Client: The target is a GIY-YIG domain-containing protein, with this sequence: MELRGKGAYILVLELEGDQTIPVGKLGDLRFKKGIYLYVGSAMGGFRSRVGRYLSGIRTKRWHIDYLLSRSKIRAVLLIPSELRLESYLAERLSRVFEEVHPGFGSSDTRDRTHLFYVG

The starting binder is: MEKLKEEISKKLGVEVEVLKQPSENAVYIKVRDRLKGENITVYIFIKKFDKRMLDVIKKILDALKN

Here is the predicted structure of the unmutated complex.
């Protein structure tokens, strides 16, 4: 997969069963089986950020790392841009998809959450 | 290749360019779209495309349109 450039991205994740996942300082969070969307920013480059998710994570530093250890990446959407689109994408997805786990992946923004449940 | 492009384009409701097909059900595609009134490109890697995953991606793309 070509990972040149920078911008925003969306991970499409599948969780195969209901479970409770400890997510760093957010504590134990309940996840339903199904598809989730995670919105992120790779303004330092897609290769370093998204490539990390695809190669397998050994150390859990970010909220998404904990969810990734229990799920499968089904798809990745890359949106190259010189602009920070992360919050715009989160707002647009929130109109269609259920917001879950306030504070998930959104500590650097005023967004409620960057995680969405599809079903 | 052209059949795959047509199938995915029809399902997603947008013209797609198939850049690579690493396996029977994995695909890397390019979609041109509009976001905030600007022309943008979205690159999409689908690890195991099927009807469910194409439905999800269509909903994402629809949500991002103006």
């Amino acid at each position: 997969m070509e990972l040149r450039g920078k911008g925003a991205y969306i991970l499409v994740l599948e969780l195969e069963g209901d479970q409770t996942i400890p997510v760093g300082k957010l504590g134990d969070l309940r996840f339903k089986k199904g598809i989730y969307l995670y919105v992120g920013s790779a303004m330092g480059g897609f290769r370093s950020r998204v490539g990390r998710y695809l190669s397998g994570i050994r150390t859990k530093r970010w909220h998404i790392d904990y969810l990734l250890s229990r799920s499968k990446i089904r798809a990745v959407l890359l949106i190259p841009s010189e602009l920070r689109l992360e919050s715009y994408l989160a707002e647009r997805l929130s109109r269609v998809f259920e917001e879950v786990h306030p504070g998930f992946g959104s500590s650097d923004t005023r967004d409620r959450t960057h995680l969405f449940y599809v079903g | 290749m052209e059949k795959l492009k047509e199938e995915i384009s029809k399902k997603l409701g947008v013209e797609v360019e198939v850049l690579k097909q690493p396996s029977e059900n994995a695909v890397y595609i390019k979609v041109r779209d509009r976001l905030k009134g600007e022309n943008i490109t979205v690159y999409i890697f689908i690890k195991k495309f099927d009807k469910r995953m194409l439905d999800v991606i269509k909903k994402i793309l629809d949500a991002l349109k103006n």

Consultant: Nothing here is measured in a lab; every structure and outcome is a computed prediction.

Client: In the binder, is changing isoleucine 46 to valine, arginine 52 to lysine and leucine 61 to tyrosine deleterious to predicted binding?

Consultant: No, it is predicted to be neutral, so the starting design remains the current lead. Lys52 still rests against target Ile35 but loses arginine's salt bridge to target Glu14, which suggests that pairing is dispensable. Positions 46 and 61 make little contact before or after.

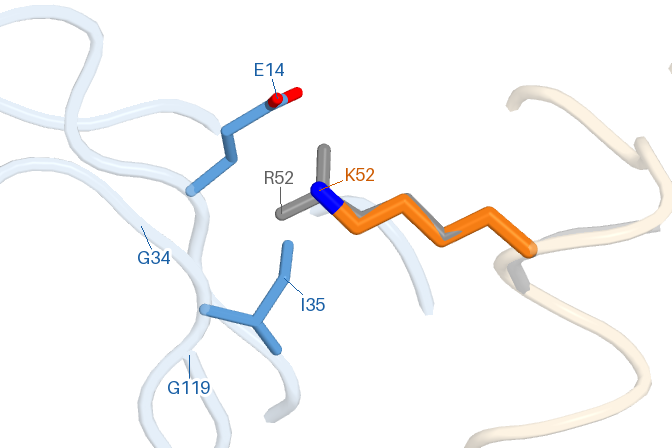
Arginine 52 to lysine near target Glu14 and Ile35, with the old side chain gray, the new one orange and target residues blue. Each close-up shows one of several predicted models, with close polar atoms joined by dashes; some don't hold up in repeat predictions, and the text doesn't count them.

Client: Do isoleucine 40 to arginine, isoleucine 46 to lysine and asparagine 66 to tyrosine reduce the modelled hold on the target?

Consultant: Yes, the predicted hold is greatly reduced, so they are dropped. Tyr66 gains a backbone hydrogen bond to target Tyr88, but binder Asp50 loses its salt bridge to target Arg74. Arg40 and Lys46 only graze the target. Placing charges on a largely hydrophobic strand may be costly, though no substitution is tested alone.

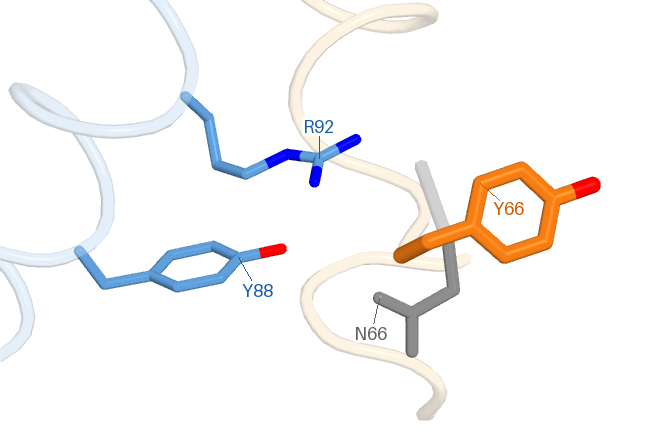
Asparagine 66 to tyrosine, with target Tyr88 and Arg92.

Client: What happens with lysine 20 to glutamate, lysine 47 to leucine and leucine 64 to isoleucine?

Consultant: Predicted binding increases, and this becomes the current lead. Glu20 is off the interface. Loop residue Leu47 keeps lysine's contacts with target Ile73 and Arg74, and helix residue Ile64 still meets target Leu89. Binder Lys48 now pairs its backbone with that of Arg74. Removing a positive charge beside that arginine may help, but the credit belongs to the set.

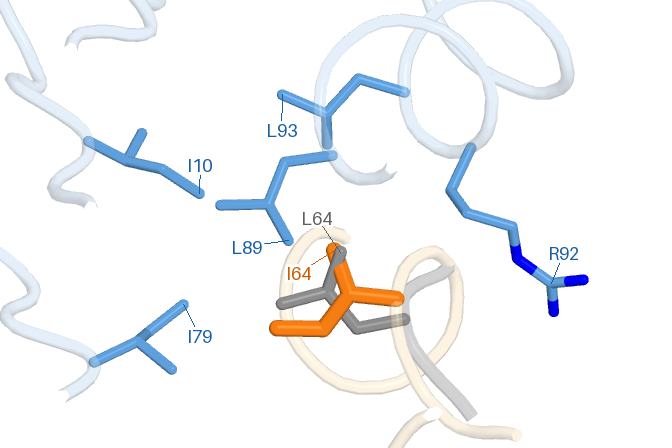
Leucine 64 to isoleucine, with target Ile10, Leu89 and Leu93.

Client: Would leucine 35 to lysine with leucine 61 to phenylalanine damage the interface?

Consultant: Yes, binding likely suffers in the prediction, so the lead stays. Binder Leu35 lies against Leu85 and Tyr88 on a target helix. Lysine loses that contact, and neighbouring binder Lys36 leaves Tyr88 too. Position 61 hardly reaches the target either way, so the lost hydrophobic contact is the likelier cause.

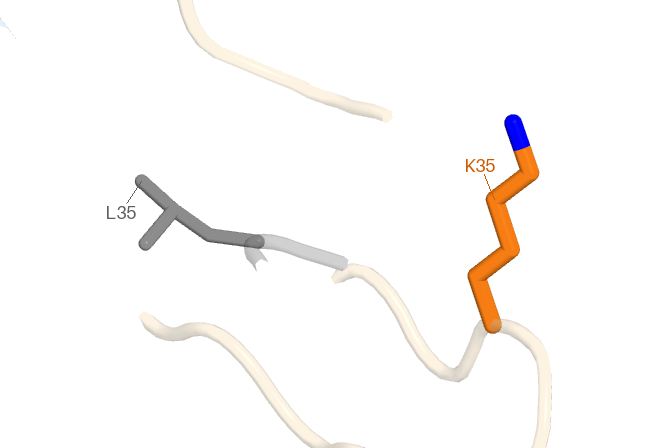
Leucine 35 to lysine, with the old binder laid onto the new pose and no target residue close enough to draw.

Client: Is leucine 35 to methionine with arginine 52 to tyrosine deleterious?

Consultant: No, the pair is computed to be neutral and is not kept. Methionine, nonpolar like leucine, preserves the contact with target Leu85 and Tyr88. Tyr52 trades the salt bridge with target Glu14 for contact with target Ile35, again suggesting the bridge is optional.

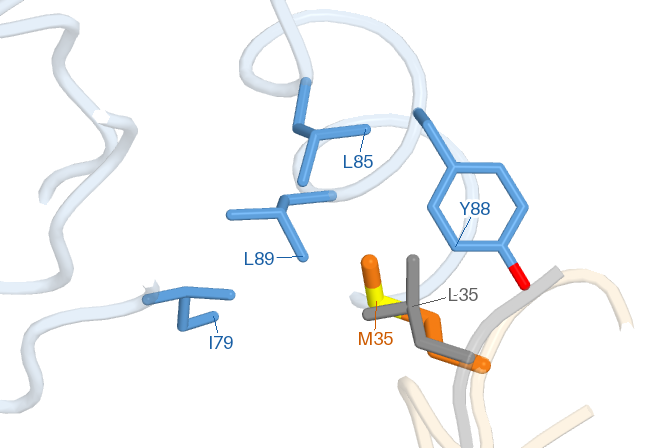
Leucine 35 to methionine, with target Leu85 and Tyr88.

Client: Do phenylalanine 45 to leucine, isoleucine 57 to valine and lysine 59 to arginine loosen the modelled hold?

Consultant: No, the predicted hold is about the same, and the lead stands. Leu45 loses touch with target Leu78 but keeps its contact with target Met1 and its backbone bond to target Val76. The shorter Val57 no longer reaches target Leu77, while Arg59 lies against target Phe97 as lysine does.

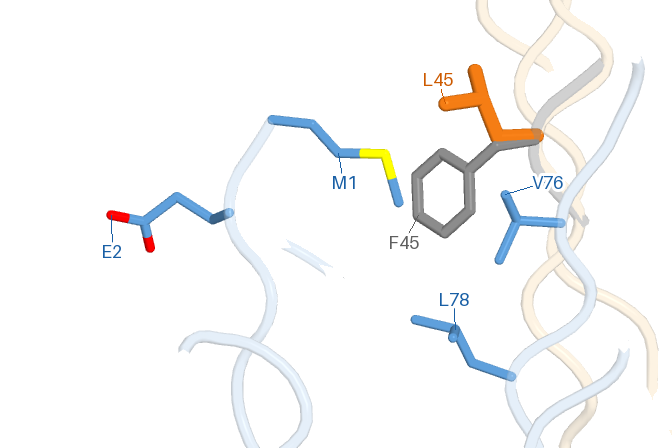
Phenylalanine 45 to leucine, with target Met1, Val76 and Leu78.

Client: What comes of tyrosine 43 to arginine with isoleucine 64 to tyrosine?

Consultant: Predicted binding stays put, as does the lead. On the binder's strand, Arg43 keeps the backbone pairing with target Leu78 and still lies against it, giving up target Pro80 for hydrogen bonds to the backbone of target Glu2 and Arg4. Tyr64 retains target Leu89 and adds a backbone bond to target Tyr88.

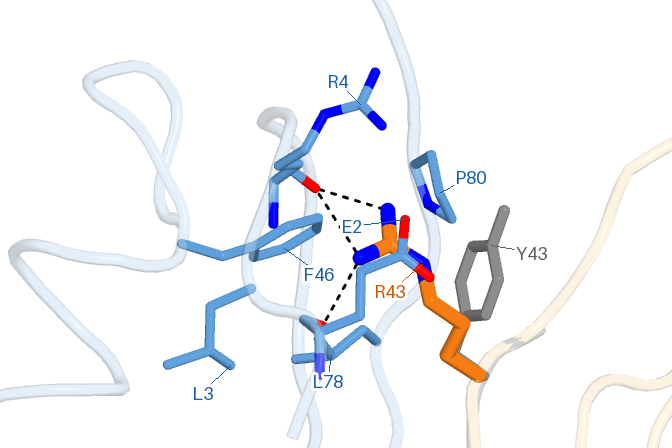
Tyrosine 43 to arginine, with target Glu2, Arg4, Leu78 and Pro80.

Client: Can you tell me whether tyrosine 43 to serine with isoleucine 44 to phenylalanine damages the interface?

Consultant: Yes, binding is expected to suffer, so neither is kept. Ser43 maintains the backbone pairing but is too small to cover target Leu78 and Pro80. Phe44 still touches target Leu77, while binder Val42 loses it. Either lost coverage or an awkwardly bulky ring could be responsible.

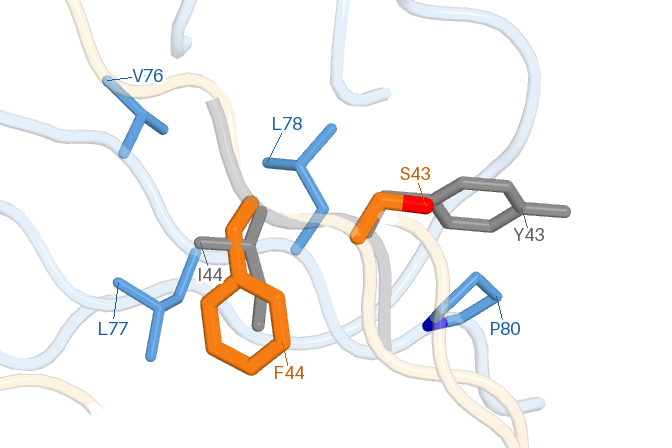
Tyrosine 43 to serine and isoleucine 44 to phenylalanine, with target Leu77, Leu78 and Pro80.

Client: Are isoleucine 44 to alanine and phenylalanine 45 to valine deleterious?

Consultant: Yes, they are predicted to be deleterious, and the lead is unchanged. Ala44 only brushes target Leu77, which binder Ile57 also leaves. Val45 keeps the same contacts as the tolerated leucine, so I suspect position 44, where isoleucine may fit better than something much smaller or larger.

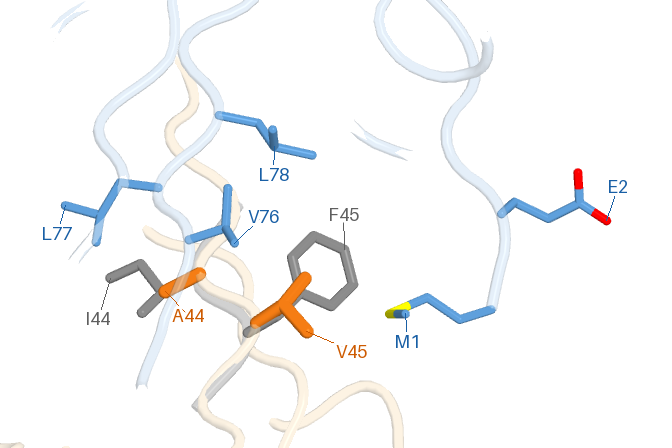
Isoleucine 44 to alanine and phenylalanine 45 to valine, with target Met1, Val76 and Leu77.

Client: Do methionine 53 to tyrosine and isoleucine 60 to tyrosine reduce the predicted hold?

Consultant: Yes, the modelled hold weakens, and both are discarded. These sit on the binder's second helix. Tyr53 hydrogen bonds to target Glu14 and Arg74 but loses methionine's contact with target Val12 and Ala75. Tyr60 keeps target Ile10 and Leu77 and reaches Leu93, but loses Leu37 and Phe97. Bulky rings with polar tips may suit this greasy surface poorly.

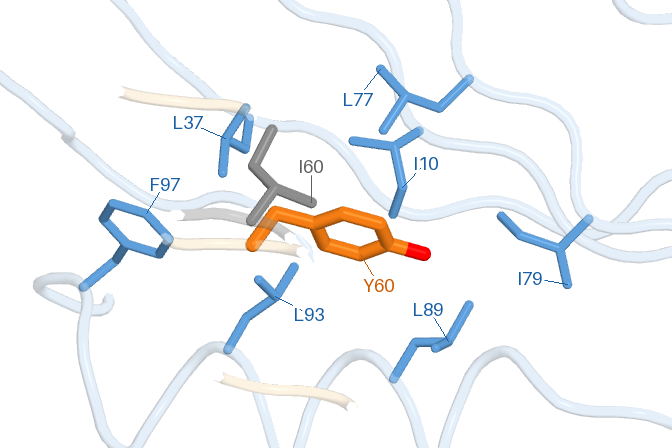
Isoleucine 60 to tyrosine, with target Ile10, Leu37, Leu77, Leu93 and Phe97.

Client: What happens with leucine 35 to isoleucine and isoleucine 64 to valine?

Consultant: Computed binding increases, making this the current lead. Ile35 stays on target Tyr88, while binder Lys36 takes over the contact with target Leu85 and adds a backbone bond to Tyr88. Val64 also bonds to Tyr88 through its backbone and touches target Leu93 as well as Leu89. The pair may seat the binder more snugly against that helix.

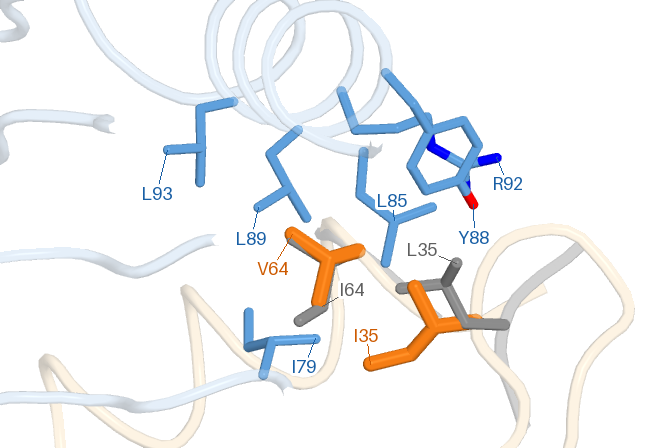
Isoleucine 64 to valine and leucine 35 to isoleucine, with target Leu85, Tyr88, Leu89 and Leu93.

Client: Would lysine 36 to glutamate, phenylalanine 45 to isoleucine and alanine 63 to glycine damage the interface?

Consultant: Yes, predicted binding suffers badly, so the lead stays. Glu36 keeps target Tyr88 but loses Leu85. Gly63 has no methyl group to rest against target Val96, and glycine tends to destabilize helices. Ile45 preserves phenylalanine's contacts, which makes the other two the likelier causes.

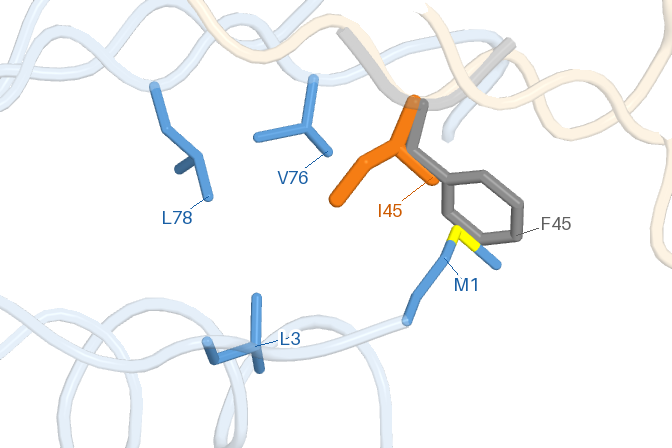
Phenylalanine 45 to isoleucine, with target Met1, Val76 and Leu78.

Client: Is combining isoleucine 60 to leucine, alanine 63 to aspartate and asparagine 66 to isoleucine deleterious?

Consultant: Yes, strongly so in the prediction, and the set is dropped. Leu60 keeps target Leu37 and Leu77 but loses Ile10 and Phe97, so shape may matter as well as greasiness. Asp63 retains alanine's contacts but puts a charge against the nonpolar target Val96. Residue 66 stays at the fringe. Their separate costs are unknown.

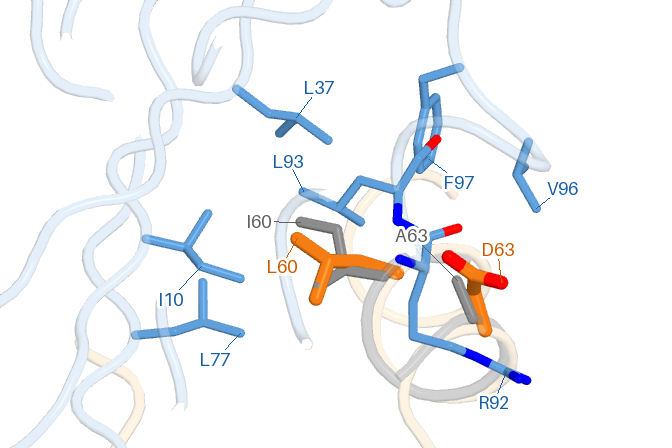
Isoleucine 60 to leucine and alanine 63 to aspartate, with target Ile10, Leu37, Val96 and Phe97.

Client: Do phenylalanine 45 to isoleucine, leucine 47 to tyrosine and asparagine 66 to phenylalanine weaken the modelled hold?

Consultant: Yes, the predicted hold is reduced, so none carries forward. Ile45 and Tyr47 keep their old contacts and additionally touch target Val76 and Leu54, respectively, while Phe66 only skims the target. Binder Lys48 loses its backbone pairing with target Arg74, but that also happens in neutral steps, so the contacts give no clear explanation.

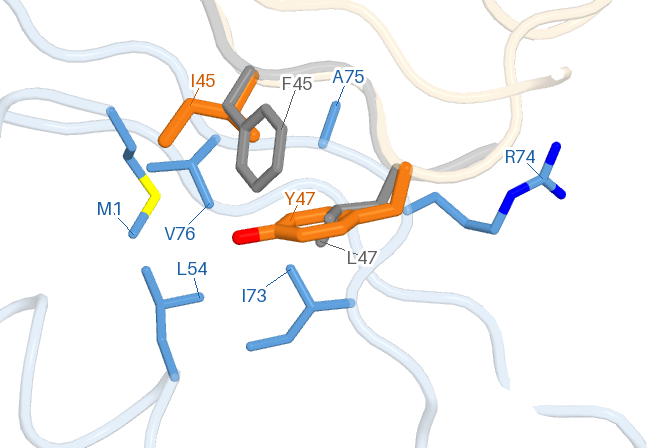
Leucine 47 to tyrosine and phenylalanine 45 to isoleucine, with target Leu54, Ile73, Arg74 and Val76.

Client: What do valine 31 to isoleucine, phenylalanine 45 to isoleucine and valine 64 to isoleucine do?

Consultant: Predicted binding stays level, and the lead stands. Position 31 is off the interface, and Ile45 still meets target Met1 and Val76. Ile64 reproduces valine's contacts with target Tyr88, Leu89 and Leu93, so the earlier gain probably does not depend on valine itself.

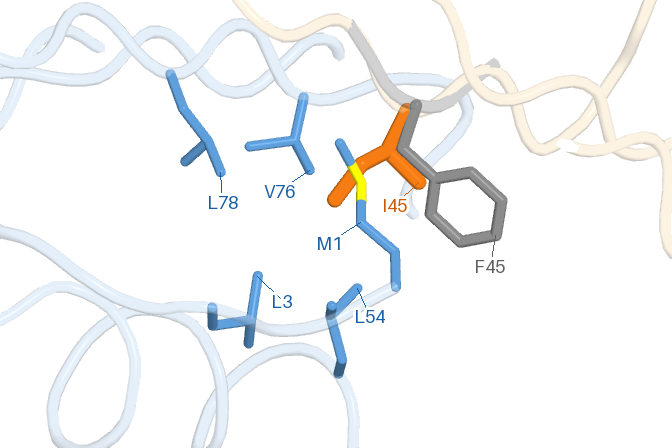
Phenylalanine 45 to isoleucine, with target Met1, Leu54 and Val76.

Client: Would phenylalanine 45 to alanine, lysine 48 to leucine and valine 64 to isoleucine damage the interface?

Consultant: No, binding is expected to hold, without displacing the lead. Even alanine keeps the contact with target Met1 and the backbone bond to Val76. Leu48 preserves the pairing with target Arg74 and removes a nearby positive charge, with no evident gain for the set. Ile64 again mimics valine.

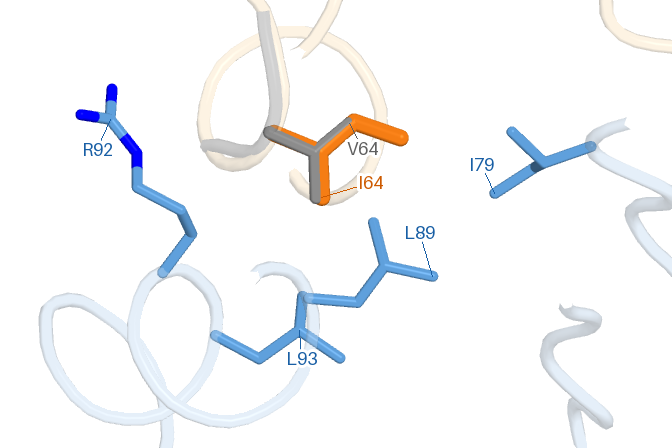
Valine 64 to isoleucine, with target Leu89, Arg92 and Leu93.

Client: Is phenylalanine 45 to isoleucine with lysine 59 to arginine deleterious?

Consultant: No, it is modelled as neutral, and the lead remains. Ile45 keeps target Met1 and Val76, and Arg59 offers target Phe97 a long side chain much like lysine's. This further suggests that the losses in steps containing Ile45 come from the accompanying substitutions.

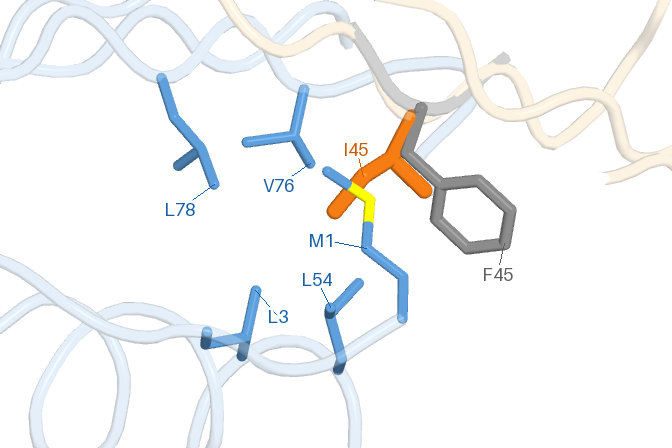
Phenylalanine 45 to isoleucine, with target Met1, Val76 and Leu78.

Client: Do isoleucine 40 to methionine and valine 64 to leucine reduce the predicted hold?

Consultant: No, the computed hold is essentially unaffected, so they are not adopted. Met40 exchanges target Ile79 and Pro80 for Leu85, one nonpolar contact replacing another. Leu64 keeps valine's contacts, although binder Ile60 loses target Ile10 and binder Lys36 loses Leu85.

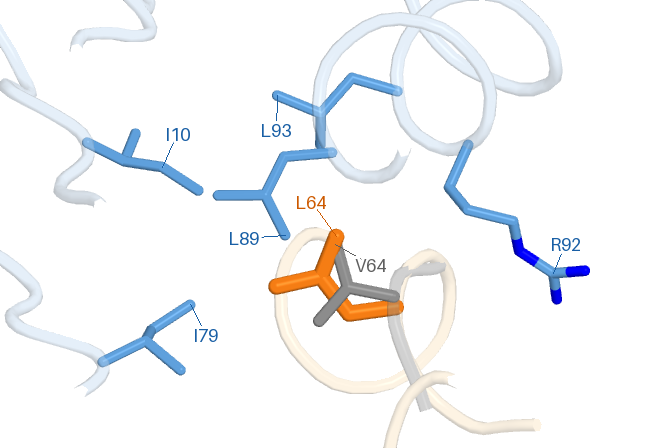
Valine 64 to leucine, with target Ile10, Leu89 and Leu93.

Client: Which design is best overall?

Consultant: The current lead, which has a confidently predicted interface and is expected to bind better than the start. It carries lysine 20 to glutamate, leucine 35 to isoleucine, lysine 47 to leucine and, by way of isoleucine, leucine 64 to valine: MEKLKEEISKKLGVEVEVLEQPSENAVYIKVRDRIKGENITVYIFILKFDKRMLDVIKKILDAVKN

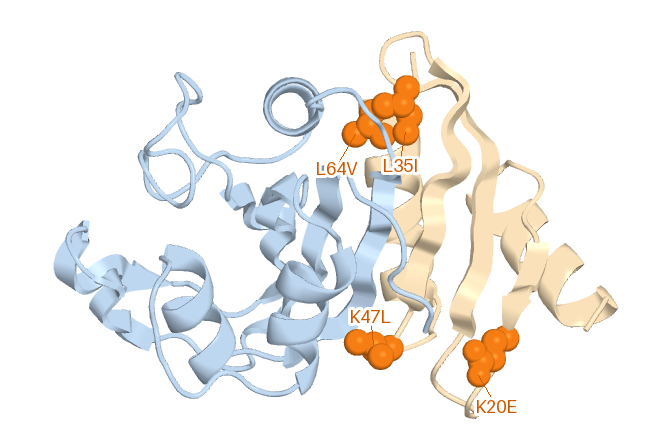
The final complex, with the target pale blue, the binder pale orange and side chains that differ from the start as orange spheres.

Client: What does this target want from a binder?

Consultant: The predictions favor a strand and adjoining loop that pair, through binder residues 43, 45, 47 and 48, with the backbone of target Leu78, Val76 and Arg74. They favor a long side chain at binder position 43, isoleucine at 44 against target Leu77, and leucine at 47 beside target Arg74. Position 45 accepts nonpolar residues of very different sizes.

On the binder's helix, they favor Met53 against target Val12, Ile60 among target Ile10, Leu37, Leu77 and Phe97, and Ala63 against target Val96. Position 64 takes valine, isoleucine or leucine beside target Leu89 and Leu93. Target Tyr88 is best met by a nonpolar residue at binder position 35, with Lys36 alongside. The salt bridge from binder position 52 appears optional.

They disfavor sets that put lysine at binder position 35, glutamate at 36 or positive charges at 40 and 46, shrink 43 to serine, enlarge 47 or 53 to tyrosine, or replace Ile44, Ile60, Ala63 or Asn66. Because substitutions always come in groups here, each of these preferences is an inference.